# Learning binder design on a Coccomyxa cupin

The target is a cupin type-2 domain-containing protein from Coccomyxa.

Target sequence: MALTVEKWDSNAHGELNRPAMLRKLQNEGYDTTVYTFGPGTVFGDHSHSVDKKDAILGGRFLFRMGGEEVILEPGDQLEVPKGKTHYAACVGSEPVTFVDASRY

Starting minibinder sequence: SLSPEERKRLEAEAEADMKKYMKQNPDKYLDEDGNPELDAETIDELIDYFRDKYGENSDMYKVAKKMLEEKVHNPV

The predicted pose of the binder on its target:
């Protein structure tokens, strides 16, 4: 199953920025928390009991699930179904700022 | 050791307590719009909050610590 990366639609949501991304995700029913992690941080294979969406605000974020791999950049969003094993890592030389969005 | 149901209840109580504490300390835990913003350092400070409030031998601290360590390891 190929990973479906949602791109930021500025026609629908305006210029990409943190308040706009948070509002978009909250309107989709997600509870949101912003995280910042430094280059080289690795989140090894794991899963969650809730549906999640990862949304990137800054940096480059490698994401791997179901044998597919992508690098997420600012504005990119990716749904992570509950129970689905995935791996992620902060790549490049900049910290990654992302929104952890959970929907119950 | 706690049953899964007891653990779930304590996790919910810990989450509610933590959200209240963050609102009482917004410069540290919230962005300017009131949304939670965390990193490894602030998560460690929240673990300390639970230890100071409930004691390191309490079930609440043990559950909260594990919940918060999960946020550092598996936030995505």
């Amino acid at each position: 199953m190929a990973l479906t990366v949602e791109k930021w639609d500025s026609n629908a949501h305006g210029e990409l920025n943190r308040p706009a991304m948070l509002r978009k995700l909250q309107n989709e029913g997600y509870d949101t928390t912003v995280y910042t992690f430094g280059p080289g941080t690795v989140f090894g294979d794991h899963s969650h009991s809730v549906d999640k969406k990862d949304a990137i605000l800054g940096g480059r974020f490698l994401f791997r699930m179901g044998g597919e791999e992508v690098i997420l950049e600012p504005g990119d969003q990716l749904e992570v179904p509950k129970g689905k094993t995935h791996y992620a890592a902060c790549v490049g030389s900049e910290p990654v700022t992302f929104v952890d969005a959970s929907r119950y | 050791s706690l049953s899964p149901e007891e653990r779930k209840r304590l996790e919910a109580e810990a989450e509610a307590d933590m959200k209240k504490y963050m609102k009482q300390n917004p410069d540290k835990y919230l962005d300017e719009d009131g949304n939670p913003e965390l990193d490894a350092e602030t998560i460690d400070e929240l673990i300390d909050y639970f230890r100071d409030k409930y004691g390191e031998n309490s079930d609440m601290y043990k559950v909260a610590k594990k919940m918060l360590e999960e946020k550092v390891h598996n936030p995505v």

Nothing here is measured experimentally: structures and binding effects alike are computational predictions.

## 1. D33Y and D39N

What happens when two loop aspartates of the binder lose their charge through D33Y and D39N? The pair is predicted to improve binding. D33 only grazes target P19, whereas Y33 packs against it, and position 39 brushes target T36 either way. Aromatic rings stack well on proline, but neither substitution is tested alone. Both carry forward into the parent, the best design so far, on which each candidate is built and against which it is judged.

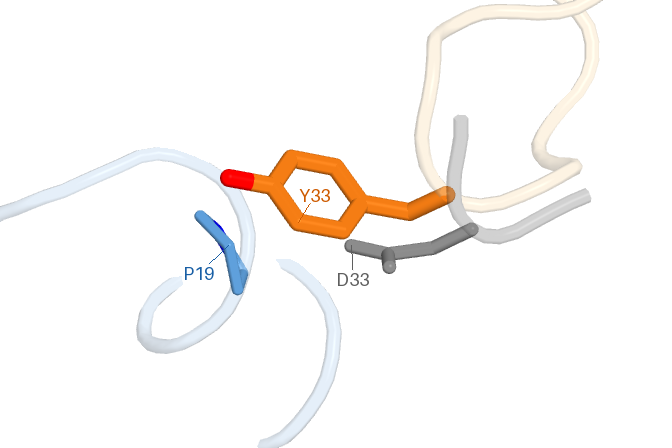
D33Y beside target P19, with the old side chain in gray, the new one in orange and the target residue in blue. Here and below, any dashes link polar atoms that lie close in one sampled model; the description keeps to bonds found in a majority of the models.

## 2. H73Y

How does the binder's third helix respond to H73Y? This candidate ranks worse, so the parent stays. H73 makes only glancing contact with target F43. The larger tyrosine may fit poorly, but the candidate cannot be placed reliably on the target, leaving the cause open.

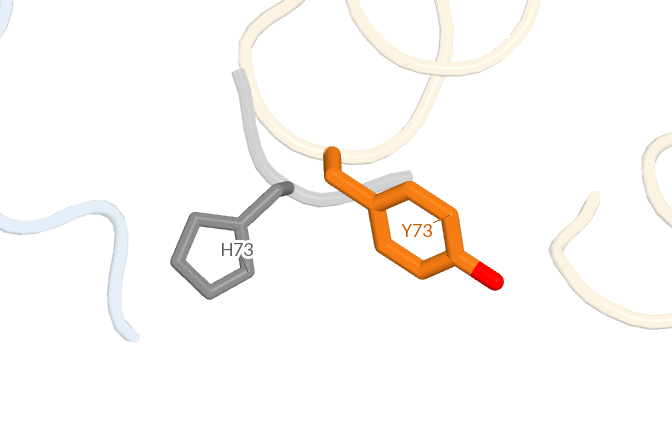
H73Y, with no target residue near enough to draw.

## 3. L38D and A40D

What do L38D, in a binder loop, and A40D, in the second helix, do together? They are predicted to be very damaging and are dropped. L38 packs against T33 and Y35 on a target strand, while its backbone hydrogen-bonds to those of target V34 and T36. A40 just reaches target F37. The new arrangement is uncertain; burying charge near aromatic rings is probably costly, though either substitution could be responsible.

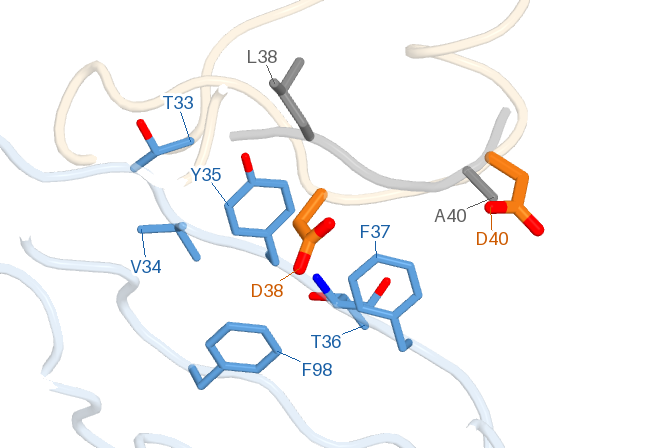
L38D and A40D laid onto the parent's pose, with target T33, V34, Y35, T36, F37 and F98.

## 4. H73F

What about H73F, which offers tyrosine's ring without the hydroxyl? It is also predicted to impair binding, and histidine remains. No dependable structure shows what replaces the light contact with target F43. Since both rings fare worse, the hydroxyl alone is unlikely to be the problem.

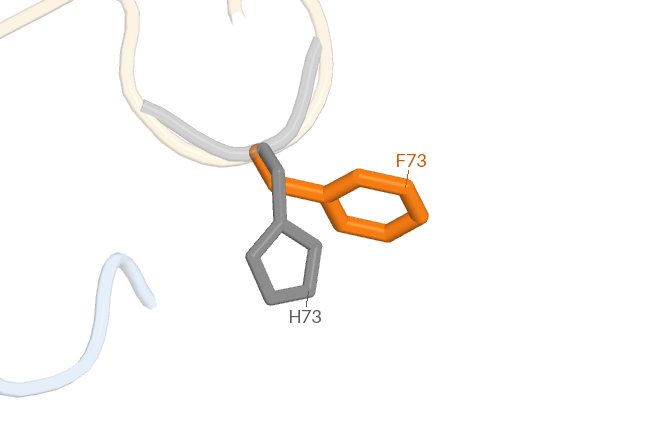
H73F, with no target residue within drawing distance.

## 5. E37K

What follows from reversing a charge in the binder's loop with E37K? The candidate ranks far worse and is discarded. E37 forms a salt bridge with target R18 and rests against target V34. Lysine's placement is unresolved, but it presumably replaces attraction to the arginine with repulsion.

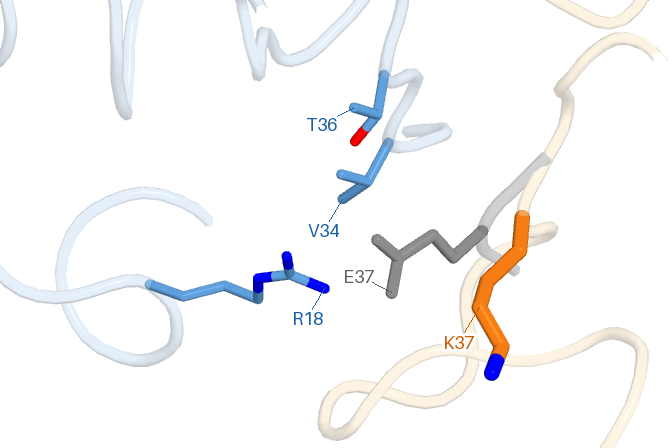
E37K overlaid on the parent's pose, with target R18, V34 and T36.

## 6. L38V

How does the loop take L38V, which keeps the side chain hydrophobic? It is predicted to impair binding severely, so leucine stays. The candidate yields no trustworthy pose. Shorter and branched next to the backbone, valine may fall short of target T33 and Y35 or disturb the backbone pairing with that strand.

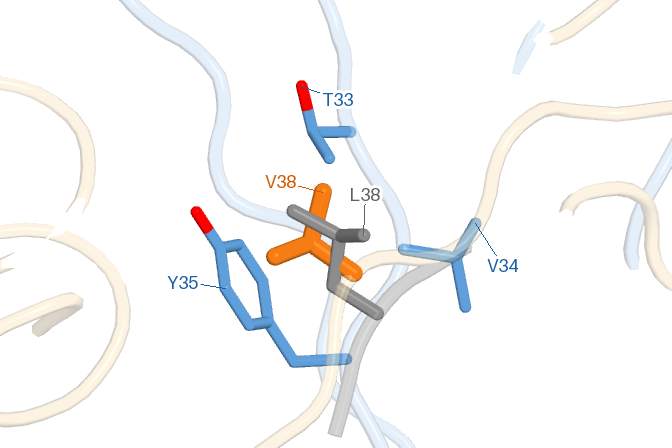
L38V with target T33, V34 and Y35.

## 7. A40P

What does A40P do in the binder's second helix? It is predicted to be tolerated, ranking about level with the parent, and is not adopted. Proline packs against target F37, which alanine only skims. Its place near the start of the helix may explain the tolerance, but the closer contact brings no evident gain.

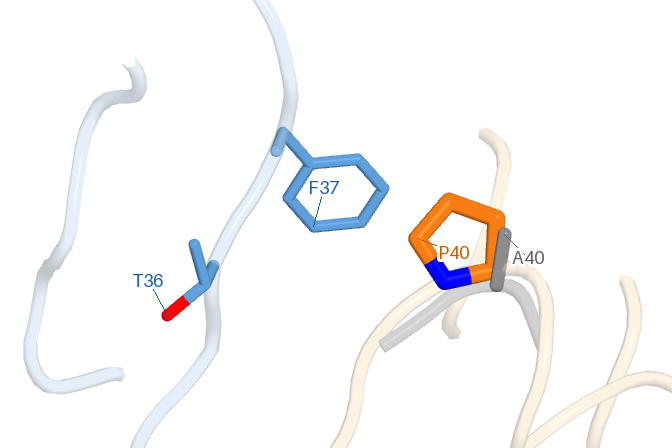
A40P with target T36 and F37.

## 8. D31S and E37G

What if D31S and E37G remove two acidic side chains from the binder's loop? Together they are predicted to be very harmful, and the parent is kept. D31 and E37 both form salt bridges with target R18, which neither serine nor glycine can do. Glycine may also loosen the loop. The resulting pose is uncertain, and the two effects cannot be separated.

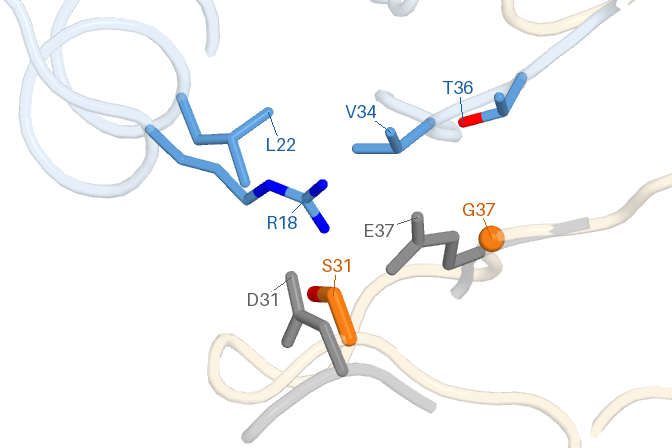
E37G and D31S laid onto the parent's pose, with target R18, L22, V34 and T36.

## 9. L38E

How does a longer acid fare in the loop, with L38E? This candidate ranks far worse and is set aside. Its contacts cannot be read with confidence, but a carboxylate probably suits target T33 and Y35 poorly where leucine offers a nonpolar surface. Here the acid causes the drop without any second substitution.

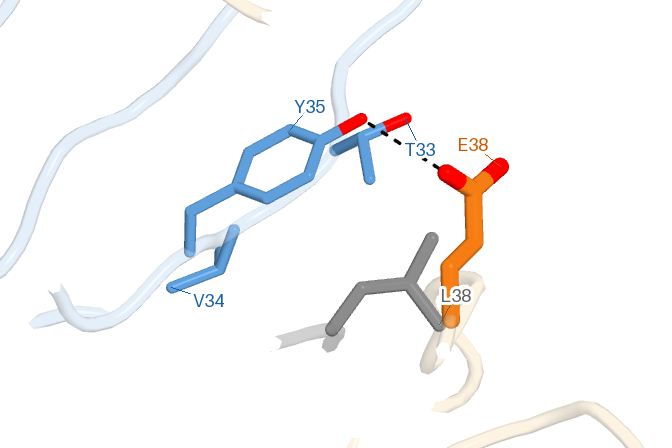
L38E beside target T33, V34 and Y35.

## 10. E37L

What comes of making a loop residue nonpolar with E37L? It is predicted to be harmful, though less so than lysine, and glutamate stays. Leucine cannot form the salt bridge to target R18. It would avoid repulsion and might still lean on target V34, but the modelled placement is too uncertain to confirm that.

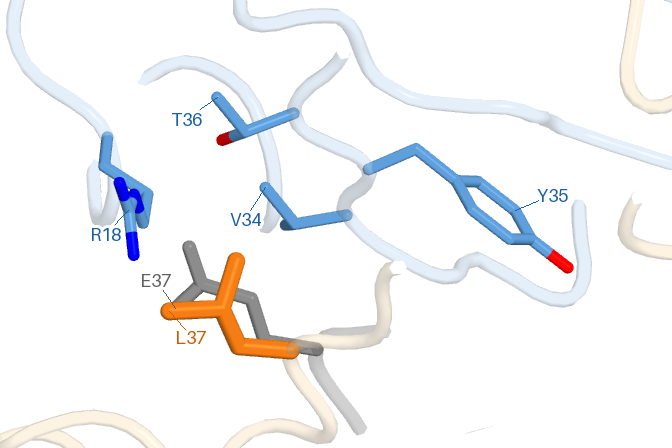
E37L with target R18, V34, Y35 and T36.

## 11. E37R

Where does E37R fall among the substitutions at this position? It is predicted to be highly damaging and is rejected. Although no reliable pose emerges, the pattern suggests that the charge facing target R18 matters: negative glutamate ranks highest, neutral leucine lower, and the two positive residues lower still.

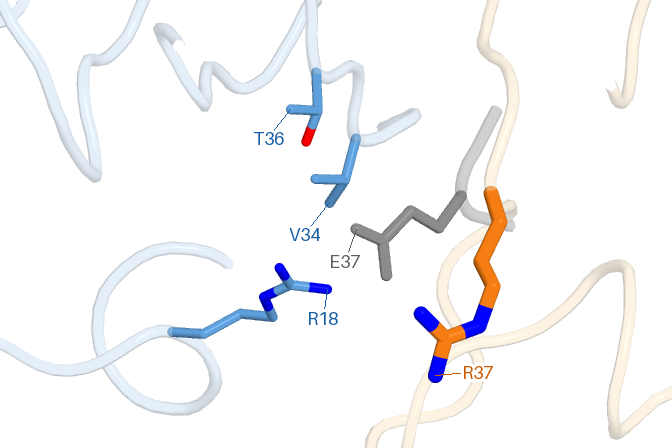
E37R overlaid on the parent's pose, with target R18, V34 and T36.

## 12. L38M

What does a flexible, unbranched side chain bring to the loop in L38M? The substitution is predicted to be harmless but offers no clear gain, so leucine remains. Methionine preserves the backbone hydrogen bonds to target V34 and T36 and the packing on Y35, though not on T33. Nonpolar reach appears to matter more than leucine's exact shape.

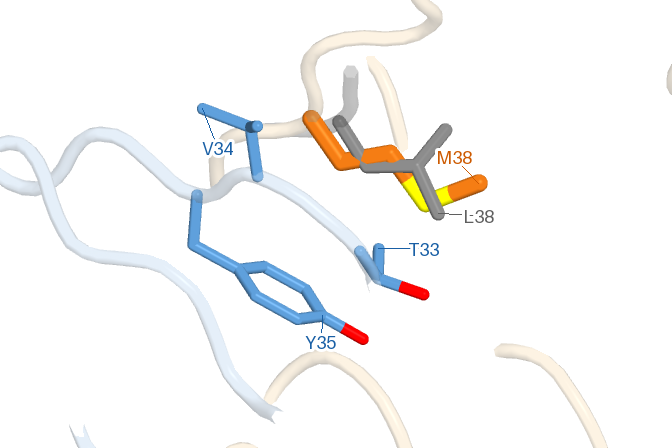
L38M next to target T33, V34 and Y35.

## 13. V72L

What is the effect of adding one carbon to the binder's third helix through V72L? It is predicted to improve binding greatly, and the candidate becomes the parent. Both side chains only brush target F37 and F43, so the contacts do not explain the gain. Leucine favors helices more than valine does and might steady this one.

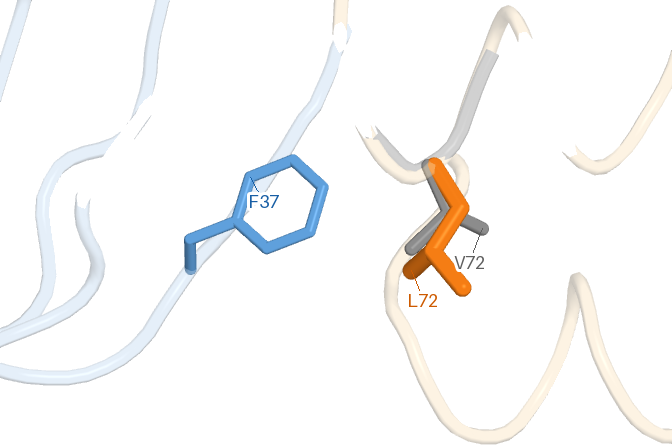
V72L with target F37.

## 14. D31L and E70L

How does the binder fare with D31L in the loop and E70L in the third helix? It ranks far worse, and neither is kept. D31 packs against target R18 and forms a salt bridge with it, while E70 scarcely meets target H48. Losing the bridge is a plausible cause, but the substitutions come together and their new contacts are unclear.

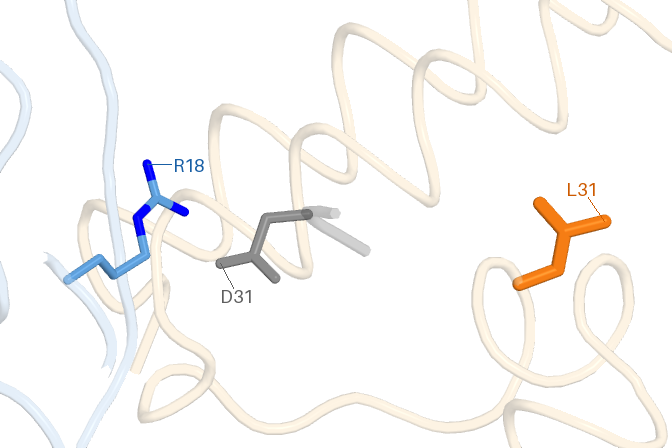
D31L laid onto the parent's pose, with target R18.

## 15. L72M and H73L

What happens when neighbors in the third helix change together, as L72M and H73L? The pair is predicted to impair binding sharply, leaving the parent in place. Before and after, position 72 lightly touches target F37 and F43, and position 73 grazes F43. These contacts reveal neither the cause nor which substitution is responsible.

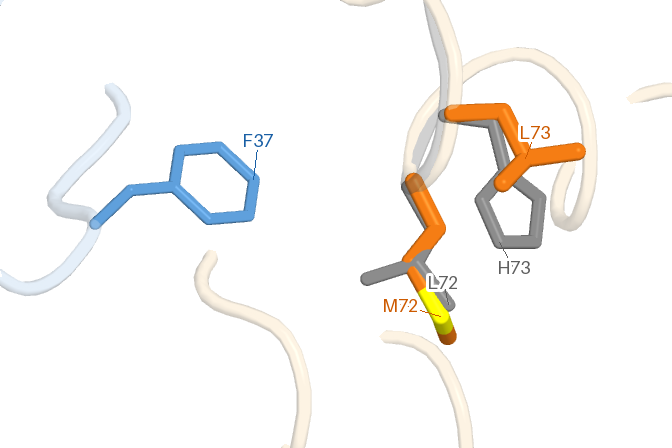
L72M and H73L with target F37.

## 16. N57D

What does an added negative charge do in another binder loop, with N57D? The candidate ranks about the same and is not carried forward. Neither residue keeps a consistent contact with the target, which probably explains the indifference.

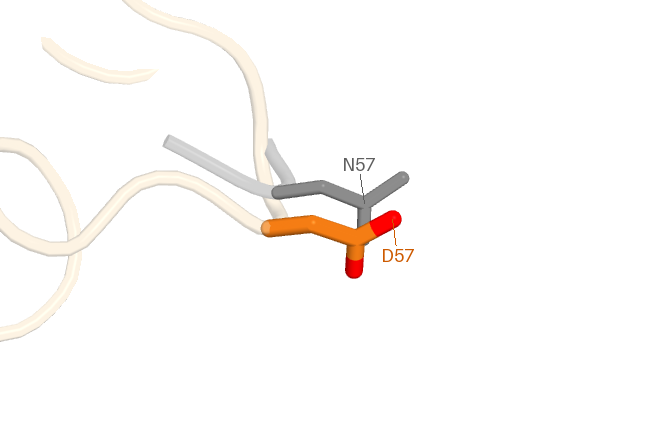
N57D, with no target residue close enough to show.

## 17. L38F

How does an aromatic ring compare with leucine in the loop, with L38F? It is predicted to be advantageous and is kept. In this parent, L38 packs on target Y35; F38 packs on both T33 and Y35 and retains the backbone hydrogen bonds to target V34 and T36. The broader ring may cover the strand better, apparently outweighing a lost hydrogen bond between binder N74 and target H46.

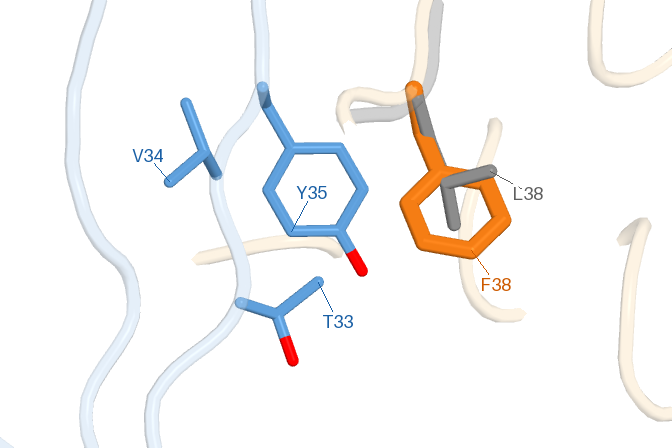
L38F alongside target T33, V34 and Y35.

## The resulting design

The best design carries D33Y, L38F, D39N and V72L. It ranks far better than the start, and its interface is predicted with confidence.

Final sequence: SLSPEERKRLEAEAEADMKKYMKQNPDKYLDEYGNPEFNAETIDELIDYFRDKYGENSDMYKVAKKMLEEKLHNPV

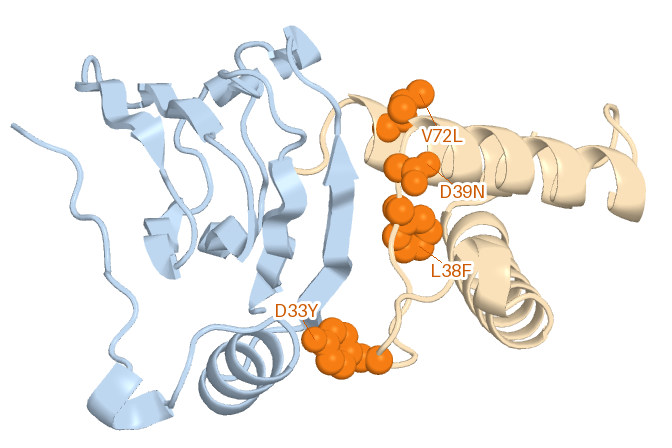
The whole final complex, with the target in pale blue, the binder in pale orange and side chains that differ from the start as orange spheres.

## What this target wants from a binder

The predictions favor a binder loop that pairs its backbone with target V34 and T36 and lays a large nonpolar side chain over that strand. At binder position 38, phenylalanine does best, leucine and methionine serve, and valine or an acid should be avoided.

Around target R18, they favor acidic binder residues. The evidence is direct for E37, where a positive charge is especially costly, while D31 is changed only alongside other positions. Binder Y33 adds packing on target R18 and P19, though its benefit is not separated from that of N39.

In the binder's third helix, they favor leucine over valine at 72 and histidine over tyrosine or phenylalanine at 73. Beyond it, binder P75 and V76 nestle among target aromatics, including F43 and F98, and the V76 backbone hydrogen-bonds to target H46, H48 and H86. This nonpolar tip is never varied, so the case for keeping it rests on its modelled contacts.